Biochemist: This site on endoribonuclease YbeY from Actinomycetota mixes acidic side chains with exposed hydrophobic patches. How does a minibinder pair with the charges while covering the patches?

The target sequence is: MLCATGSSKRLSPRTASIRTGPRQSCDQLTAAAPNLIDIDLTGLELLGDAPTAQRLEHLLRLAFSSAGVNDGHVALDVVEEAAIAVLNLEHRNLDKPTDVLSFPMDGAGESIGPRELGDIVICPPLCESVERAVVHGALHLVGMDHETDNGEMLALEAEILRWEQK

The 80-residue starting binder is: DVAARILRAIEWSFKRFPKFLQRIAKALIEVKNDEEARRKILEYAKSKIRKFTFRFIMRVRLILSRSNVLRRQRRRKARQ

Here is the predicted structure of the unmutated complex.
Amino acid sequence: MLCATGSSKRLSPRTASIRTGPRQSCDQLTAAAPNLIDIDLTGLELLGDAPTAQRLEHLLRLAFSSAGVNDGHVALDVVEEAAIAVLNLEHRNLDKPTDVLSFPMDGAGESIGPRELGDIVICPPLCESVERAVVHGALHLVGMDHETDNGEMLALEAEILRWEQK
Amino acid sequence: DVAARILRAIEWSFKRFPKFLQRIAKALIEVKNDEEARRKILEYAKSKIRKFTFRFIMRVRLILSRSNVLRRQRRRKARQ
Repeated sequence: MLCATGSSKRLSPRTASIRTGPRQSCDQLTAAAPNLIDIDLTGLELLGDAPTAQRLEHLLRLAFSSAGVNDGHVALDVVEEAAIAVLNLEHRNLDKPTDVLSFPMDGAGESIGPRELGDIVICPPLCESVERAVVHGALHLVGMDHETDNGEMLALEAEILRWEQK
Repeated sequence: DVAARILRAIEWSFKRFPKFLQRIAKALIEVKNDEEARRKILEYAKSKIRKFTFRFIMRVRLILSRSNVLRRQRRRKARQ
């Protein structure tokens, strides 16, 4: 039961996030690969001046593309503390406050019919950074889980945010 | 406002859910005699229908909740 079985067959090109380094090999992909992600943003009036809707859509598309996902529907919902607490209790019976909840559906794999990525719900007063929470939620929708992985999700999250600093 | 946002949520459901059902029907036809494959497709469909329903209801609840919060905030400011 050695590592040879796991490493040789299933090195998936679609999750080659290590190899999707910056730019040179991906210029045509980012320009020529139409992003078919359909994004609904709600509750933006609960944010201040930033992030803008345009910024949020950009971060979502970048996070999904970094995980090899360029199609599907996602909703980002900005809510107050009372609403996210109700969802947290109803969904998982978790009584801890949280800054972001993710409700994944199809993930990055194959789906029957149009891909449904799911919903990301954020509560800005509880977020240290709204942009981080959005990227964090998007990576969860594509199946990453920082509580069970070896640091890959948080490393990618940080790389995406550093990449977008300007 | 509230009505327009609810209509967007309804529009999303009406655009995507029928196409999902068509693709489930097509998948069931493709595996005709394979009872195990049919059962897996039906379990997948049942699970996704539950998630669609949950997403729709959740989004409507959140839209309605935000309207109430903003209305209360404007009333409190007006009383200052």

Structural biologist: All structures and outcomes here are computed, not measured, with each effect drawn from comparing predicted interfaces. Two binder helices meet the site. Each variant is built from and judged against the reference, the best design so far.

Biochemist: What do the binder replacements Y44L and L62A do together?

Structural biologist: Tyr44 hydrogen-bonds to target Asp106 and the backbone of Ile112, which it also lies against; Leu62 touches target Asp77 and Val79. Predicted binding is greatly reduced. The variant cannot be placed reliably, so lost hydrogen bonds and packing are only plausible causes.

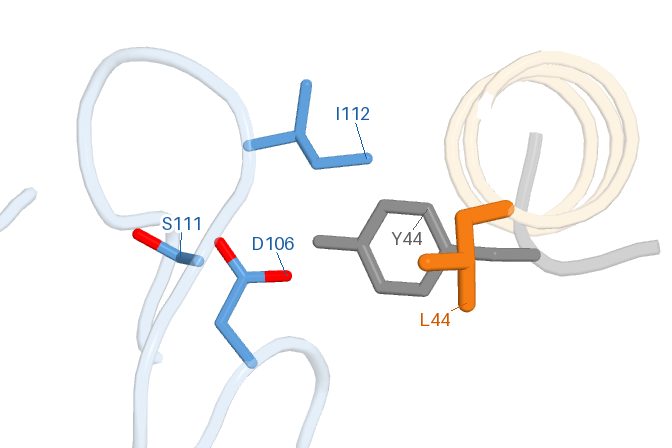
Y44L beside target Asp106, Ser111 and Ile112, with the old side chain gray, the new one orange and target residues blue. Dashes in these pictures mark polar contacts in a single prediction; the discussion ignores those that don't recur across predictions.

Biochemist: And Y44Q with R59K?

Structural biologist: This changes the same tyrosine, plus Arg59, which forms a salt bridge with target Asp40. The variant is predicted to bind worse. Its placement is uncertain, and neither replacement can be singled out.

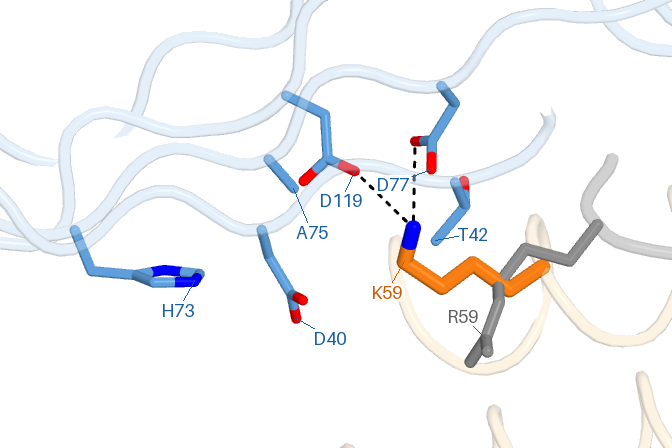
R59K near target Asp40, Asp77 and Asp119.

Biochemist: What about I24T with R66M?

Structural biologist: Ile24 rests on target Ile112. Arg66 contacts target Thr42, Gly43 and Leu46 and hydrogen-bonds to the Val78 backbone. The modelled interaction gets weaker. No dependable geometry emerges, though methionine's inability to donate that bond may contribute.

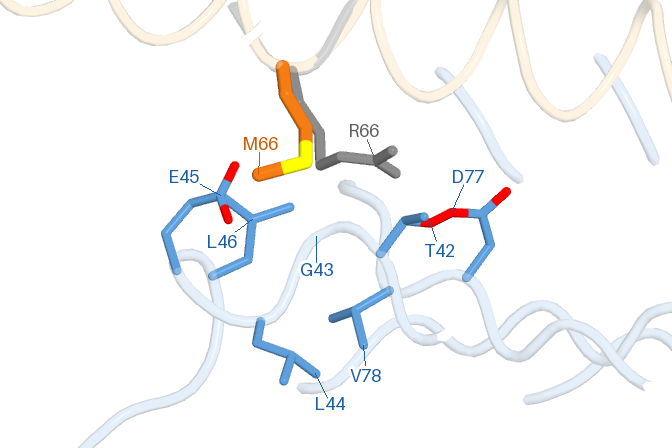
R66M, overlaid on the reference, near target Thr42, Leu46 and Val78.

Biochemist: How does I41V fare?

Structural biologist: Ile41 only grazes target Ile112. The variant is a poorer predicted binder, with no clear docking arrangement. So marginal a contact does not explain the loss.

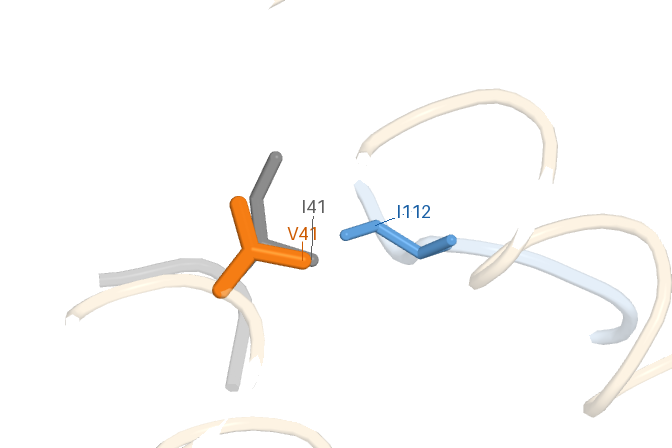
I41V, overlaid on the reference, near target Ile112.

Biochemist: And I24Y?

Structural biologist: Tyrosine replaces the isoleucine resting on target Ile112. This is expected to be a much weaker binder. Its contacts are uncertain, but the larger ring may fit poorly.

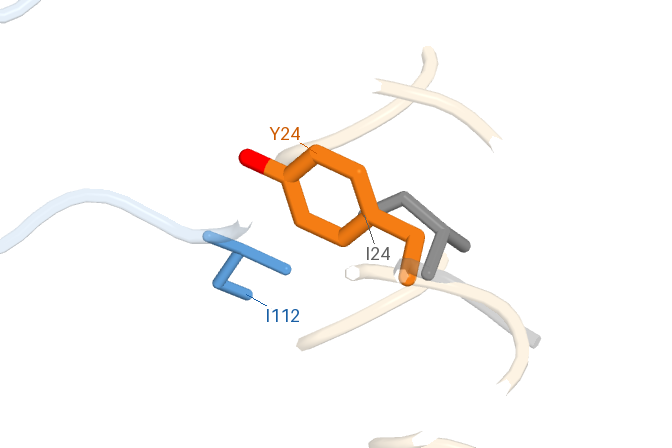
I24Y, overlaid on the reference, beside target Ile112.

Biochemist: What happens with K48Y and L70Q?

Structural biologist: Lys48 pairs with target Asp106, touches Met105 and Glu116, and hydrogen-bonds to the Pro114 backbone. Binder Leu70 brushes target Glu45. Predicted binding is reduced, and the complex is poorly defined. Removing a positive charge among acids is a possible cause.

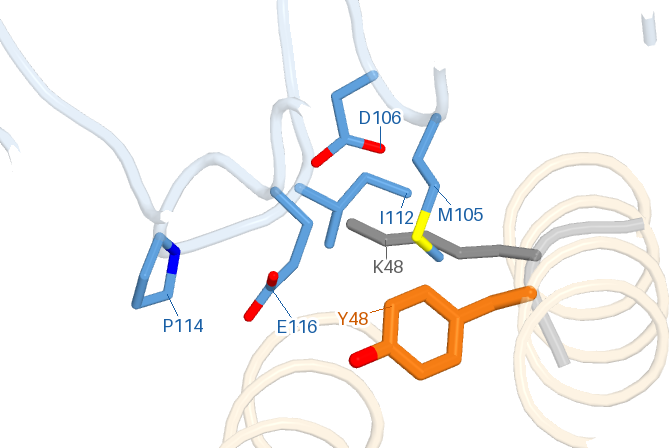
K48Y among target Met105, Asp106, Pro114 and Glu116.

Biochemist: And Y44M with R66H?

Structural biologist: Both original residues hydrogen-bond to target backbone, at Ile112 and Val78 respectively. The variant is predicted to bind worse and has no trustworthy placement. Either bond may be missed.

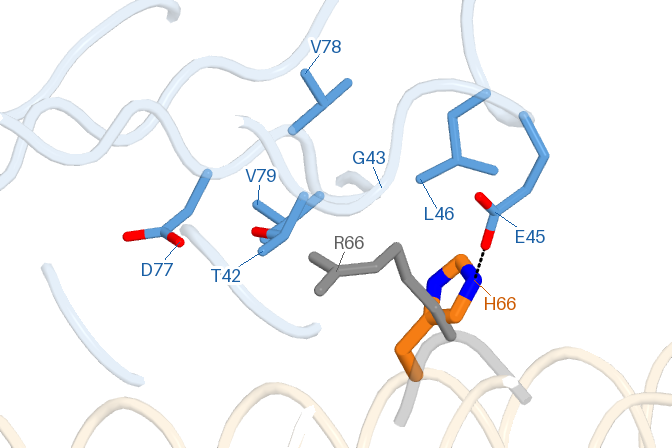
R66H near target Thr42, Glu45 and Val78.

Biochemist: What about M58L with R59K?

Structural biologist: Met58 lies against target Leu87, Phe103 and Asp119, while Arg59 pairs with target Asp40. Predicted binding is improved, and this variant replaces the starting design as the reference. Leu58 still meets target Leu87 and Asp119, and Lys59 bridges both Asp40 and Asp77. Elsewhere, binder Lys15 gains a salt bridge to target Asp38, while binder Arg16 loses one to Glu116. Better charge pairing may help, but neither replacement is tested alone.

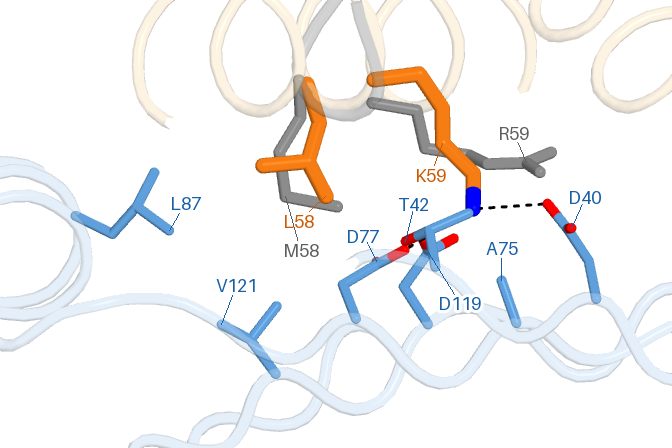
R59K and M58L with target Asp40, Asp77, Leu87 and Asp119.

Biochemist: How do Y44D and L70I fare?

Structural biologist: Tyr44 holds the target loop at Asp106 and Ile112; Leu70 hardly reaches target Glu45. The modelled interaction gets much weaker. New contacts cannot be assigned, but aspartate lacks the ring and could repel Asp106.

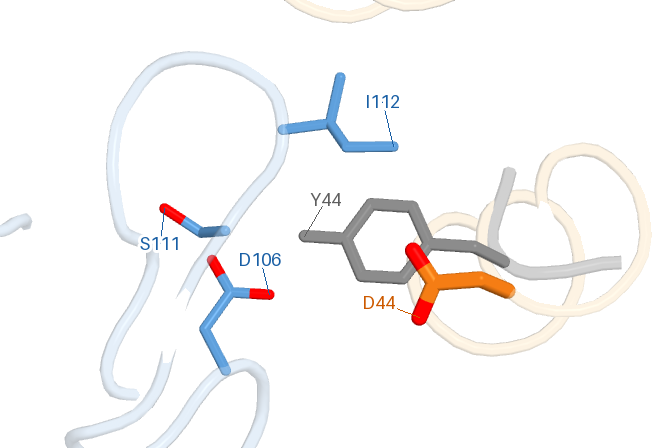
Y44D, overlaid on the reference, near target Asp106, Ser111 and Ile112.

Biochemist: And R61L with R72Y?

Structural biologist: These arginines form salt bridges with target Glu90 and Glu80 respectively. The result is a far poorer predicted binder, with no reliable orientation. Neutral side chains cannot keep those charge pairs, which probably matters.

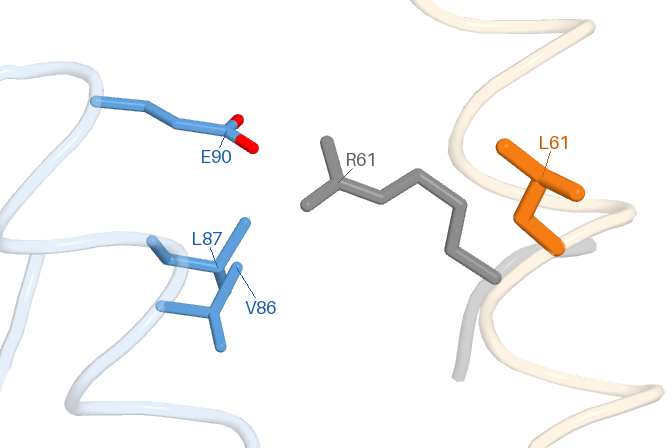
R61L, overlaid on the reference, near target Val86, Leu87 and Glu90.

Biochemist: What do W12K and I24Y do together?

Structural biologist: Trp12 covers target Asp38, Ile39, Asp40 and His73, and Ile24 meets target Ile112. Predicted binding is sharply reduced. Lys12 trades that broad coverage for a salt bridge to Asp40, while Tyr24 still touches Ile112. Lost coverage may hurt, but I24Y is already costly alone in the starting design.

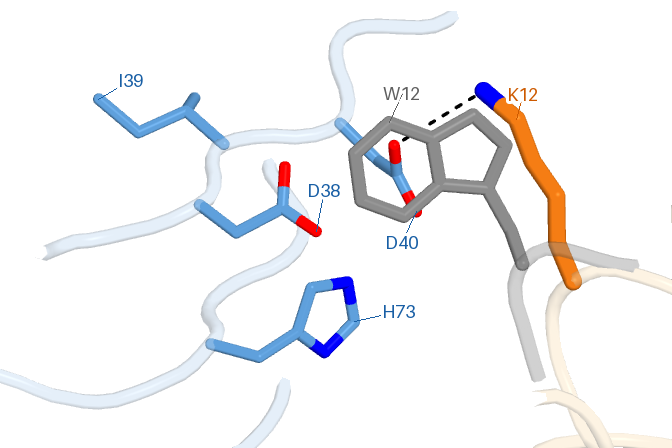
W12K beside target Asp38, Ile39, Asp40 and His73.

Biochemist: What about S65L?

Structural biologist: Ser65 makes only glancing contact with target Glu80 and Ala83. The variant is expected to be a stronger binder and becomes the reference. Leu65 nestles against Ala83, Val86 and Leu87 on a target helix, probably burying hydrophobic surface that the small, polar serine leaves exposed.

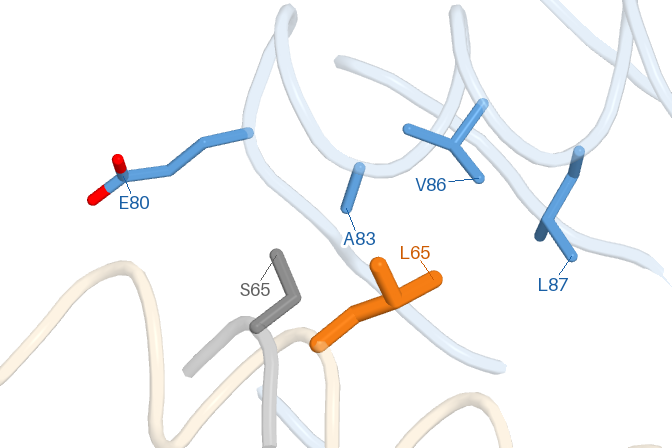
S65L with target Glu80, Ala83, Val86 and Leu87.

Biochemist: And W12Q with K51V?

Structural biologist: Trp12 now hydrogen-bonds to target Asp40 and His73, covering both and Ala75. Lys51 pairs with target Asp106, touches Met105 and hydrogen-bonds to its backbone. This variant is predicted to bind much worse. Gln12 touches only Asp40, and Val51 meets target Met105 and Glu116 without polar bonds. Either loss could contribute.

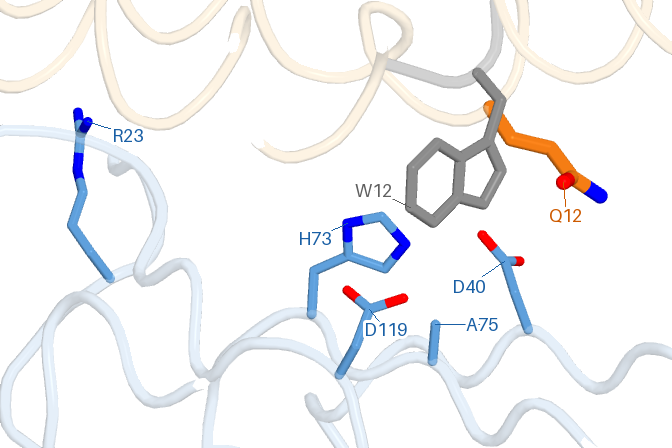
W12Q near target Asp40, His73 and Ala75.

Biochemist: How do L62I and V69I fare?

Structural biologist: Leu62 contacts target Asp77, and Val69 target Glu80. The modelled interaction gets stronger, making this the reference. Both contacts persist, while Ile62 adds target Leu87 and Ile69 adds target Ala82 and Ala83. Fuller coverage of that helix is the likely reason, though the credit cannot be divided.

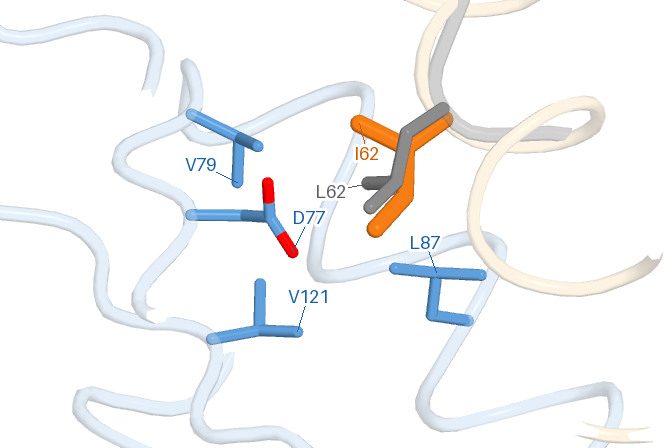
L62I among target Asp77, Val79, Leu87 and Val121.

Biochemist: And K51T?

Structural biologist: Lys51 still engages target Asp106 and the Met105 backbone. Predicted binding is reduced. Thr51 lies against target Met105 and Glu116 but makes neither polar bond, much like valine, suggesting that lysine's reach and charge matter.

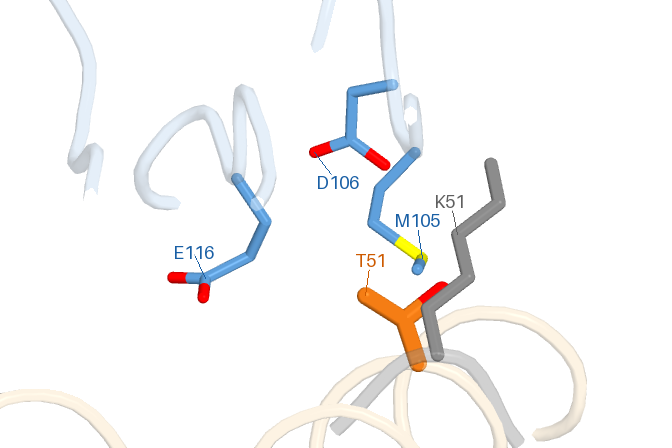
K51T beside target Met105, Asp106 and Glu116.

Biochemist: Which design is best overall?

Structural biologist: The one carrying M58L, R59K, L62I, S65L and V69I. It is predicted to bind far better than the start, with a confidently modelled interface.

Its sequence is: DVAARILRAIEWSFKRFPKFLQRIAKALIEVKNDEEARRKILEYAKSKIRKFTFRFILKVRIILLRSNILRRQRRRKARQ

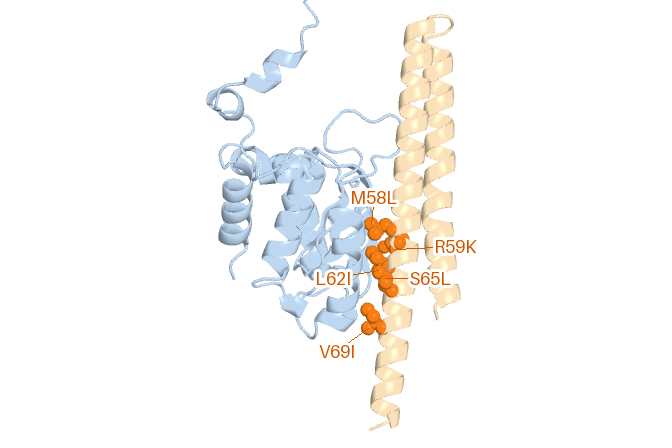
The final complex, with the target pale blue, the binder pale orange and side chains differing from the start as orange spheres.

Biochemist: So what does this target want from a binder?

Structural biologist: The predictions favor positive side chains along the binder's second helix, facing the target's acids: Lys48 and Lys51 at Asp106, Arg55 at Glu116 and Asp119, Lys59 at Asp40 and Asp77, Arg61 at Glu90, and Arg66 at Glu45 and Glu80. Arg55 is never varied, so its role rests on contacts alone.

Between those charges, they favor aliphatic residues: Leu58 against target Phe103, and Ile62, Leu65 and Ile69 over the target helix from Ala82 to Leu87. Leu65 has the clearest individual support. They also favor keeping aromatic Trp12 over target His73, and hydrogen-bonding Tyr44 and compact Ile24 beside target Ile112.

In the binder, avoid tyrosine at 24, valine at 41 and threonine at 51. Paired replacements also argue, less decisively, against removing the aromatics at 12 and 44 or neutralizing other positive residues facing the acids.